# Designing a nanobody against a DUF4911 domain-containing protein

The target was a DUF4911 domain-containing protein from Flammeovirga.

Target sequence: MSIYHSLFDLMLGKWMLFHNKNYPSGKILKITTAWIDYLNTYQLSITIQQTEQESTLVRIPLEYDSEDYYIKLLRGSLGVLFDSKEELDEELVSQH

Starting nanobody, numbered sequentially along the chain: EVQLVESGGGLVQAGGSLRLSCVASGIISRNRNRAWYRQPPGNERDWVATILASRTFYADSVKGRFTVSRDNAKNTLYLQMNSLEPEDTATYYCWDFLHRIWGQGTLVTVSS

Co-folded model of the target and the binder:
């Protein structure tokens, strides 16, 4: 019974706002982790959809293991999840 | 200024219950990402529970005993603590993921 399995099922289809401003906000379409030999670490790959026609592959090197991003999300260090585009958009407008 | 204020702490006997509140002042967001942490005397701040979008998650040590809930109209996060044990003695803090701020904490003391 791992807390990260429940979190994985939650994240797909949710709307992400990263604390790191270099990463775009949007709908989470895909999440994968893999060991990357030349980096000697795991890499989190997230496909973020900003618009119906635009998506970006966000690559985040992890410091510990493939489950590190789940911990960061639960602890509030990676970013914020929203249930809908409307909620994310309201927050983006309020920040301007 | 945006602030979080925890309340509801106090002295309680083992086996008892308390409900903590975390009220956000100055925050107009419908953000649902918040967490409860606790810091036992002389120890590090430990994660207790998170409400993330529409789901709740709990540390193993509190599962089945603690429940997080939220009143969006009052922008208030609650922590219902049942079957309290002396090991639950700590200062409890609320954490807002969006603004990345802590409250000042509320002390819970559980006597044997």
């Amino acid at each position: 019974m791992s807390i990260y399995h429940s979190l994985f099922d939650l994240m797909l289809g949710k709307w992400m706002l990263f604390h790191n401003k270099n990463y775009p906000s949007g709908k989470i379409l895909k999440i994968t982790t893999a060991w990357i030999d030349y980096l000697n670490t795991y890499q989190l790959s997230i496909t973020i959809q900003q618009t119906e026609q635009e998506s970006t592959l966000v690559r985040i090197p992890l410091e510990y293991d493939s489950e590190d991003y789940y911990i960061k999300l639960l602890r509030g260090s990676l970013g914020v999840l929203f249930d809908s585009k409307e909620e994310l958009d309201e927050e983006l407008v309020s920040q301007h | 200024e945006v602030q979080l204020v925890e309340s509801g702490g106090g002295l309680v006997q083992a086996g008892g219950s308390l409900r903590l509140s975390c009220v956000a002042s100055g925050i107009i967001s419908r953000n649902r990402n918040r967490a409860w942490y606790r810091q036992p005397p002389g120890n590090e701040r430990d994660w207790v529970a998170t409400i993330l979008a529409s789901r709740t998650f709990y540390a193993d040590s509190v599962k089945g005993r603690f429940t997080v809930s939220r009143d969006n109209a009052k922008n208030t996060l609650y922590l219902q603590m049942n079957s309290l044990e002396p090991e639950d003695t700590a200062t409890y803090y609320c954490w807002d993921f969006l603004h990345r701020i802590w409250g000042q904490g509320t002390l819970v003391t559980v006597s044997s």

All structures and binding changes described here were predicted by computation, and none was observed in an experiment.

## Contacts around the target's Leu74 and Val80

In round 1, T50M/L98N was predicted to be highly detrimental to binding relative to the starting design, which served as the baseline. The binder's Thr50, in CDR2, had packed against target Leu74 and hydrogen-bonded to its backbone, while Leu98, in CDR3, had rested on target Val80 and Glu91. The mutant could not be placed on the target with confidence. Methionine lacks threonine's hydroxyl and asparagine is more polar than leucine, so either mutation could have been responsible.

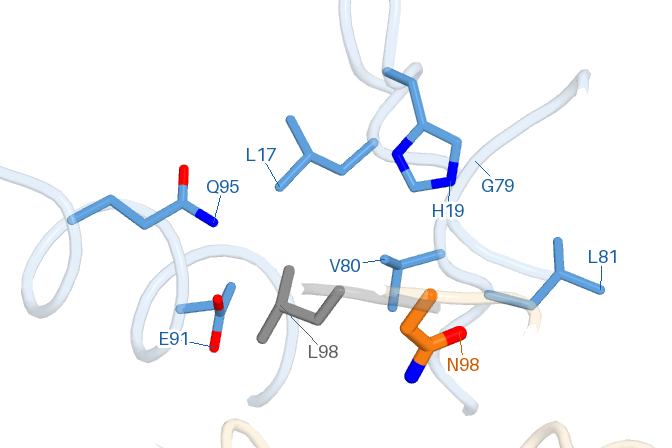
L98N is shown with the old side chain in gray, the new one in orange, and target residues including Val80 and Glu91 in blue. The close-ups each come from a single predicted structure, whose polar contacts are dashed; a bond that most other predictions lack is treated as absent in the text.

Introduced in round 2, R32H/F57L greatly loosened predicted binding. The binder's Arg32, in CDR1, had formed a salt bridge with target Asp83. Its Phe57, in CDR2, had covered a hydrophobic patch made of the target's helical residues Ile3, Leu7, Leu10 and Leu74. No reliable complex emerged. Histidine is shorter than arginine and mostly uncharged, and leucine is smaller than phenylalanine, so both contacts were plausibly weakened.

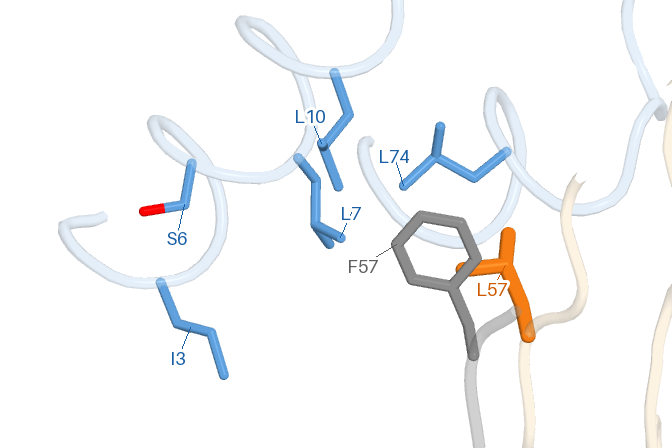
F57L is shown beside target Ile3, Leu7, Leu10 and Leu74.

In round 3, the predicted effect of N33S was weaker binding. Asn33, in the binder's CDR1, had lain against Val80 and Leu81 on a target strand and hydrogen-bonded to the Leu81 backbone. With serine, the binding arrangement became uncertain. Serine can also form hydrogen bonds, but it may have been too short to reach the strand.

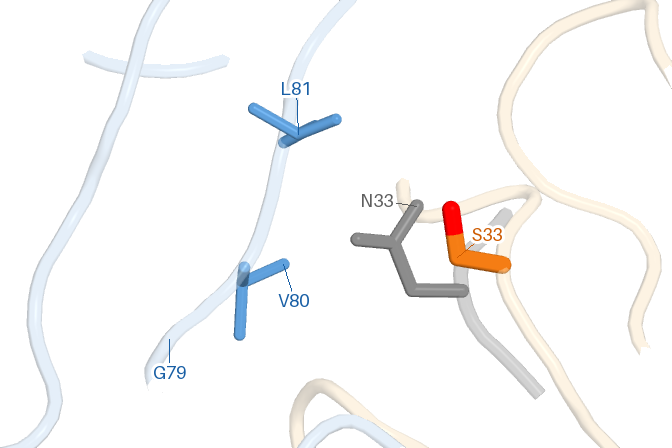
N33S is shown near target Gly79, Val80 and Leu81.

## Side chains in CDR2 and CDR3

Round 4 tested R55S, and the short version was no predicted change in binding. The binder's Arg55, in CDR2, had packed against target Leu10, and serine did so too, although binder Leu52 lost its contact with target Leu73. Neither the length nor the charge of arginine seemed necessary here. The baseline kept Arg55.

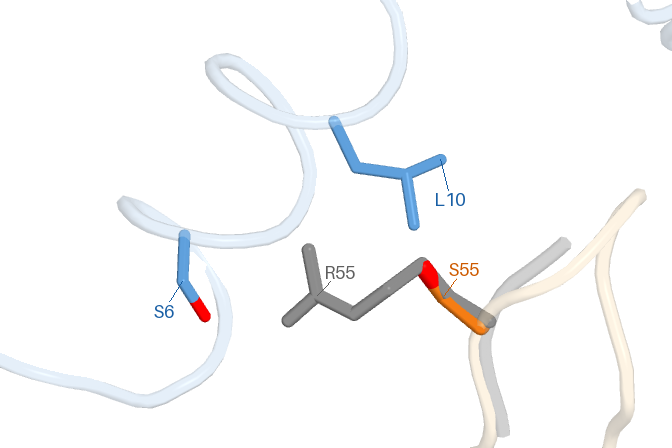
R55S is shown with target Ser6 and Leu10.

In round 5, R100Q was expected to be neutral for binding relative to the baseline. Arg100, in the binder's CDR3, had leaned on His19 in a target loop. Glutamine preserved that contact and added a hydrogen bond to the same histidine. The new bond brought no evident gain, perhaps because it merely replaced bonds to water, and the mutation was not kept.

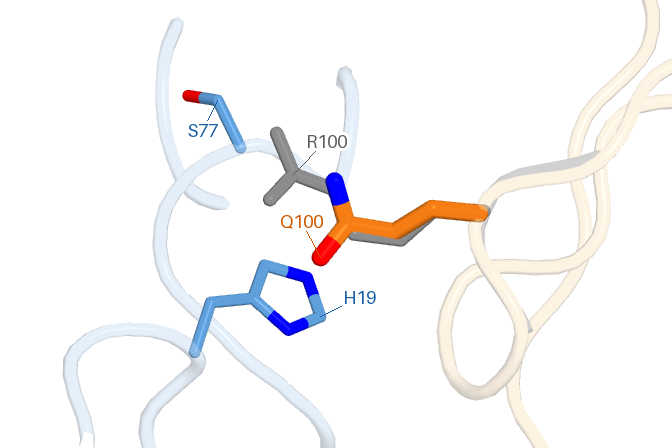
R100Q is shown with target His19 and Ser77.

Built into the baseline in round 6, F57I sharply loosened modelled binding. The binder gave up the aromatic ring that had spanned target Ile3, Leu7, Leu10 and Leu74, and no dependable placement was found. Isoleucine is strongly hydrophobic, so hydrophobicity alone was apparently insufficient. The patch probably needed the breadth of the ring.

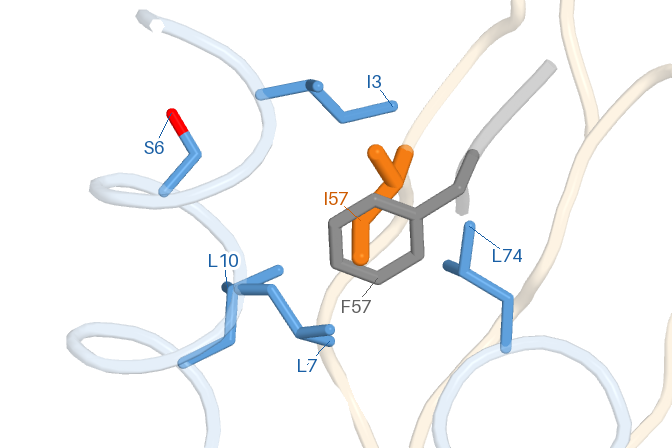
F57I is shown against target Ile3, Leu7, Leu10 and Leu74.

In round 7, the expected effect of L98F was that binding became weaker. The binder's Leu98 had fitted against target Val80 and Glu91, whereas the phenylalanine variant gave no trustworthy structure of the complex. A larger, more rigid side chain may have been hard to accommodate in that space.

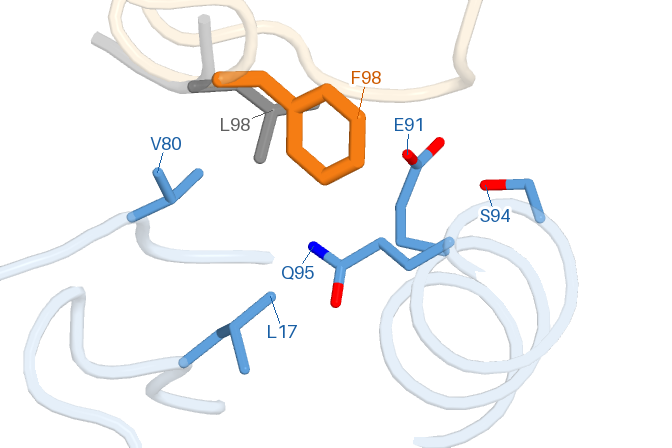
L98F is shown among target Leu17, Val80, Glu91 and Gln95.

## Around the target's acidic residues and Leu10

For I28T/R32K in round 8, the short version was better predicted binding. Binder position 28, in CDR1, had no persistent target contact as either isoleucine or threonine. Arg32 had paired only with target Asp83, while Lys32 formed salt bridges with both Asp83 and Glu87. The binder's framework Tyr37 also gained packing against target Arg75. A positive group shared between two carboxylates offered a reasonable explanation, but the mutations were not tested separately. Both entered the new baseline.

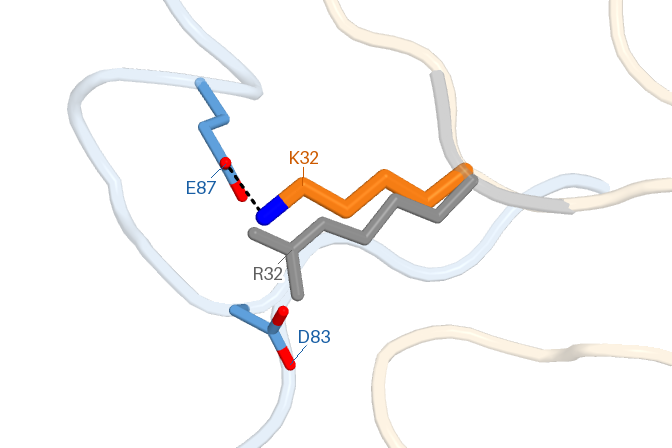
R32K is shown with target Asp83 and Glu87.

In round 9, S54L/Y58F was predicted to be very detrimental to binding relative to this baseline. In the binder's CDR2, Ser54 had only grazed target Leu10, Lys14 and Asp83, and leucine made no lasting contact. Position 58 had no steady contact before or after. Binder Arg55 lost a hydrogen bond that it made to target Ser6 in the baseline, but these small differences did not explain so large a decline.

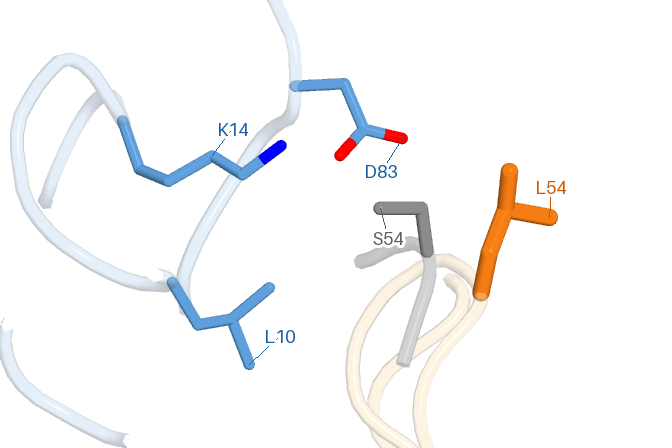
S54L is shown near target Leu10, Lys14 and Asp83.

Engineered into the updated baseline in round 10, R55S preserved predicted binding. The binder's serine again touched target Leu10, but it lacked arginine's hydrogen bond to target Ser6. That bond therefore seemed to contribute little, which also made it an unlikely cause of the decline in round 9. The baseline was unchanged.

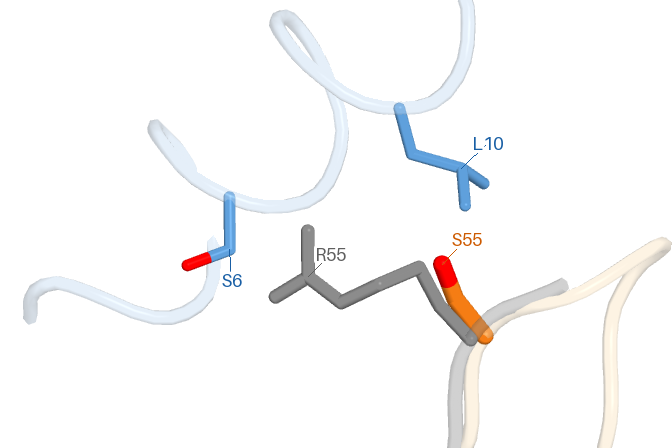
R55S is shown beside target Ser6 and Leu10.

The computed effect of S29D/R100L in round 11 was much weaker binding. The binder's Ser29, in CDR1, had hydrogen-bonded to target Glu91, and its Arg100 had packed against target His19. The model could not settle on a complex for the mutant. Aspartate would have brought a negative charge next to a glutamate, making repulsion plausible. Leucine also removed the polar end that arginine and glutamine shared at position 100, so the loss could not be assigned to one mutation.

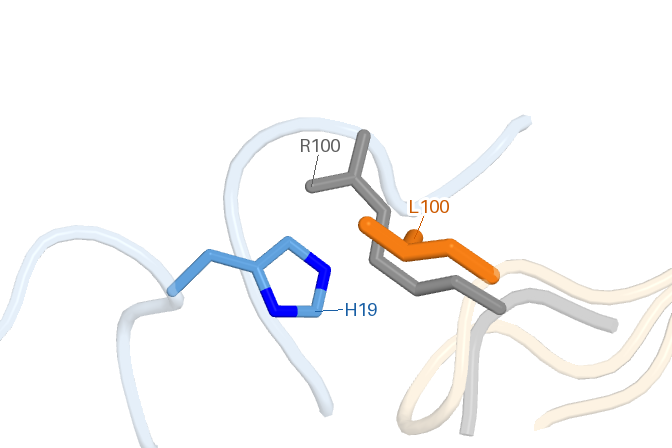
R100L is shown with target His19.

## The Phe97 and Leu98 pair in CDR3

Round 12 brought L98T, and the short version was far worse modelled binding. The binder's leucine had packed against target Val80 and Glu91, and with threonine the docking was unreliable. Threonine is shorter and partly polar, so it probably covered that surface poorly. Together with the phenylalanine result, this suggested that the site required a particular size and shape of nonpolar side chain.

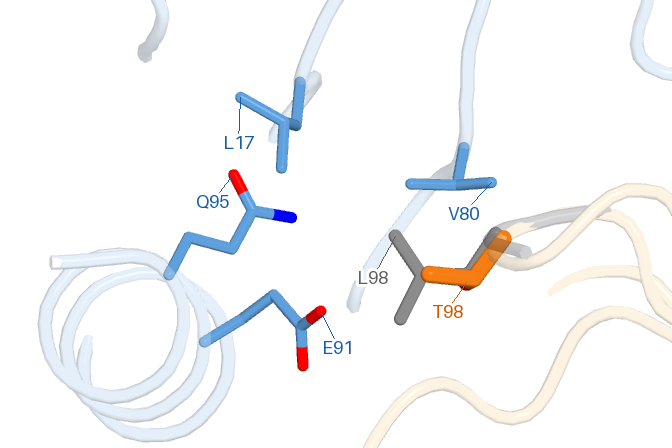
L98T is shown among target Leu17, Val80, Glu91 and Gln95.

In round 13, F97Y was expected to be strongly detrimental to binding compared with the baseline. The binder's Phe97 had packed against target Leu74, Arg75 and Gly76, and its backbone had hydrogen-bonded to target His19. Tyrosine kept the packing but lost the His19 bond, and bonded to the Leu74 backbone instead. Binder Thr50 lost its own bond to that backbone, suggesting that the added hydroxyl had displaced an existing partner.

The changes spread further. Binder Tyr37 stopped packing against target Arg75, and binder Arg55 lost its bond to target Ser6 and came close to the like-charged target Lys14. A new hydrogen bond from binder Ser54 to target Asp83 evidently did not compensate.

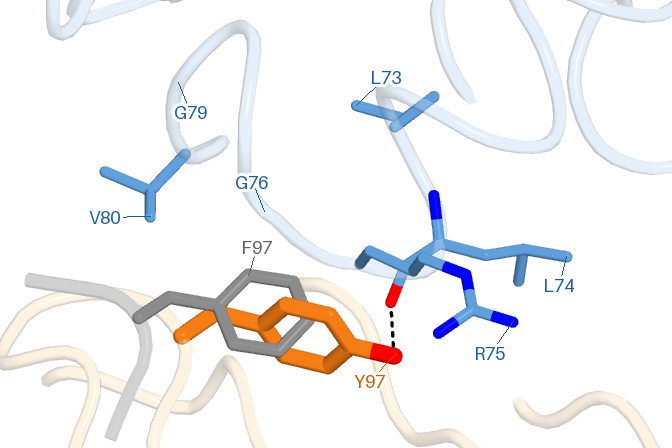
F97Y is shown with target Leu73, Leu74, Arg75 and Gly76.

## CDR2 and CDR1 against the target's strands and helices

Introduced in round 14, A53L tightened predicted binding. Ala53, in the binder's CDR2, had made only glancing contact with target Lys14 and Asp83. Leucine packed against both and also reached target Leu81 and Phe82. The longer side chain apparently filled space that alanine had left open, meeting hydrophobic residues and perhaps the aliphatic stem of the lysine. A53L joined I28T/R32K in the baseline.

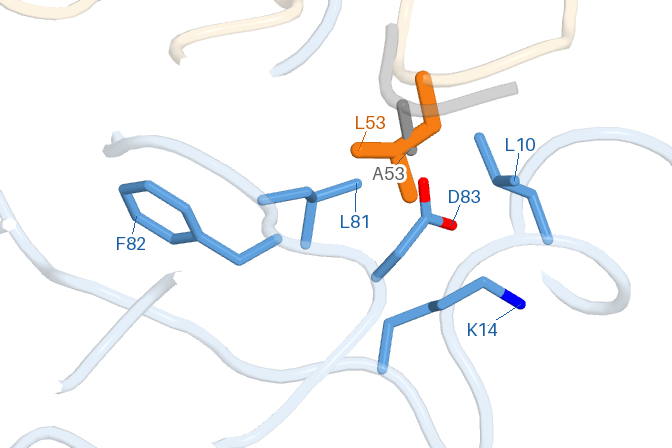
A53L is shown with target Lys14, Leu81, Phe82 and Asp83.

In round 15, F57L was tried alone, and its predicted effect was weaker binding. The binder's phenylalanine had touched target Ile3, Leu7, Leu10 and Leu74, whereas leucine retained only Leu74. Binder Tyr37 also lost its hydrogen bond to the backbone of target Arg75. As with isoleucine, an aliphatic side chain seemed unable to cover the patch as the ring did, and Phe57 stayed.

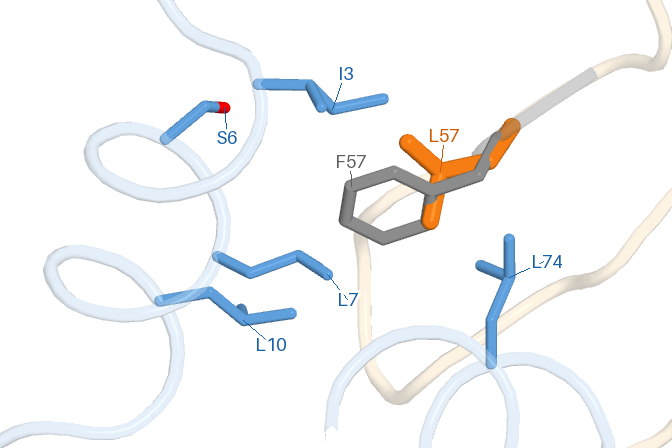
F57L is shown facing target Ile3, Leu7, Leu10 and Leu74.

For R30G/N33W in round 16, the short version was much worse predicted binding. The binder's Arg30, in CDR1, had formed a salt bridge with target Glu90 in the starting design but only brushed it in this baseline. Asn33 still packed against target Val80 and Leu81 and bonded to the Leu81 backbone. The mutant had no convincing placement. Tryptophan may have crowded the strand, although glycine could also have made the loop too flexible.

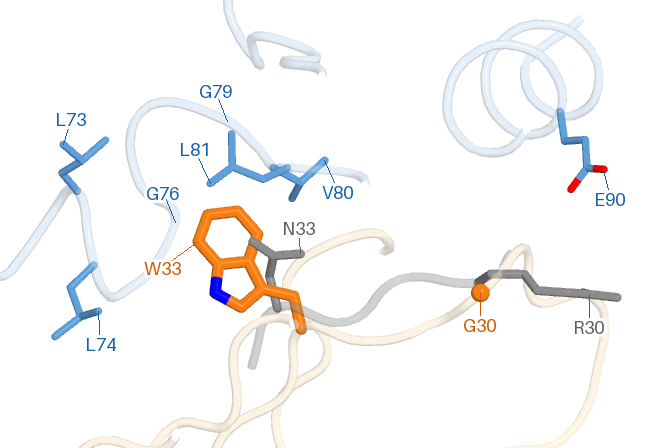
N33W and R30G are shown with target residues including Val80, Leu81 and Glu90.

In round 17, N33R was expected to be severely detrimental to binding relative to the baseline. It removed the binder asparagine that fitted against target Val80 and Leu81, and the resulting complex could not be modelled confidently. Arginine offers hydrogen-bond donors, but it is long and charged. Since the shorter serine had also fared worse, asparagine's compact amide probably had the appropriate reach for the Leu81 backbone.

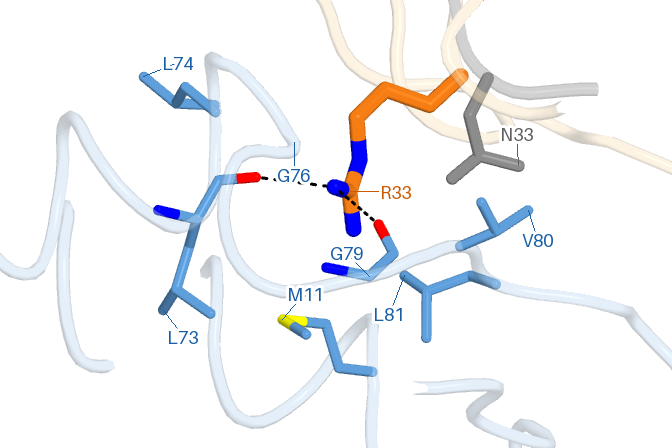
N33R is shown among target Leu73, Leu74, Val80 and Leu81.

Engineered into the baseline in round 18, K32R/T50I loosened computed binding. The binder's Lys32 had bridged target Asp83 and Glu87, but arginine held no steady contact. Ile50 packed against target Ile71 in place of Thr50's packing and hydrogen bond with target Leu74. Binder Asn33 lost its packing on target Leu81, Tyr37 its bond to target Arg75, and Trp47 its packing on target Leu74.

Meanwhile, binder Arg30 gained a salt bridge with target Glu86, and binder Asn31 bonded to the target's Leu81 backbone and touched Phe82. The nanobody appeared to have shifted. Because Arg32 had reached Asp83 in the starting design, the lost Thr50 hydroxyl was a plausible contributor, though neither mutation was isolated.

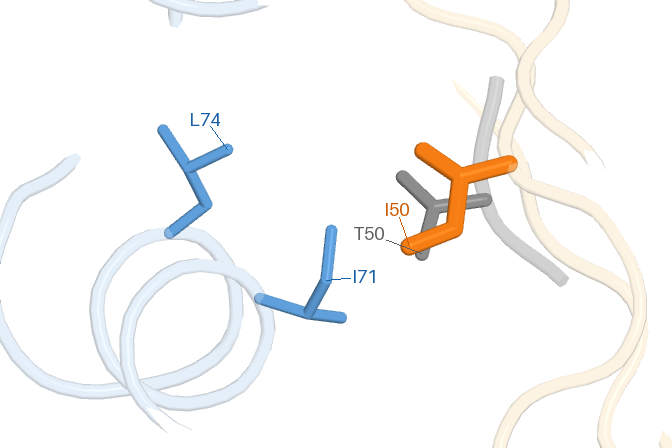
T50I is shown with target Ile71 and Leu74.

## The interface as a whole

The best design carried I28T/R32K/A53L. It was predicted to bind far better than the starting nanobody, with moderate confidence in the modelled interface.

Its sequence: EVQLVESGGGLVQAGGSLRLSCVASGITSRNKNRAWYRQPPGNERDWVATILLSRTFYADSVKGRFTVSRDNAKNTLYLQMNSLEPEDTATYYCWDFLHRIWGQGTLVTVSS

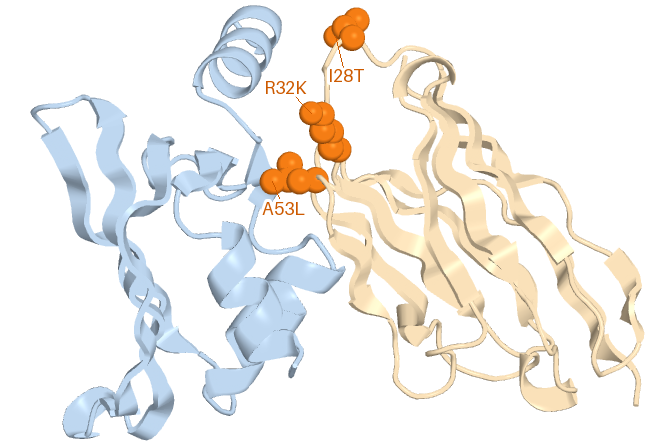
The whole final complex is shown with the target in pale blue, the binder in pale orange, and side chains that differ from the start as orange spheres.

The predictions favored a binder that gripped target Leu74 and Arg75 with both packing and hydrogen bonds to their backbone. Binder Trp47 and Phe97 packed against both residues, Thr50 bonded to Leu74, and Tyr37 and Trp95 bonded to Arg75. Trp47, Tyr37 and Trp95 were never mutated, so their importance was inferred from contacts alone.

Each neighboring nonpolar surface favored its own shape. The target's Ile3, Leu7, Leu10 and Leu74 patch preferred the ring of binder Phe57. Leucine suited binder position 53, against target Lys14, Leu81 and Phe82, and position 98, against target Val80 and Glu91. Among polar contacts, the predictions favored a compact amide at binder position 33 for the target's Leu81 backbone. The best design also offered the target's acidic residues a lysine at 32 and a serine at 29, although neither position was tested alone. Binder position 55 tolerated serine and position 100 tolerated glutamine, without gain.

The predictions argued against aliphatic replacements for Phe57, a hydroxyl on the Phe97 ring, and shorter or bulkier side chains at 33 and 98. With less certainty, because the evidence came from paired mutations, they also argued against removing the Thr50 hydroxyl or placing a negative charge beside target Glu91.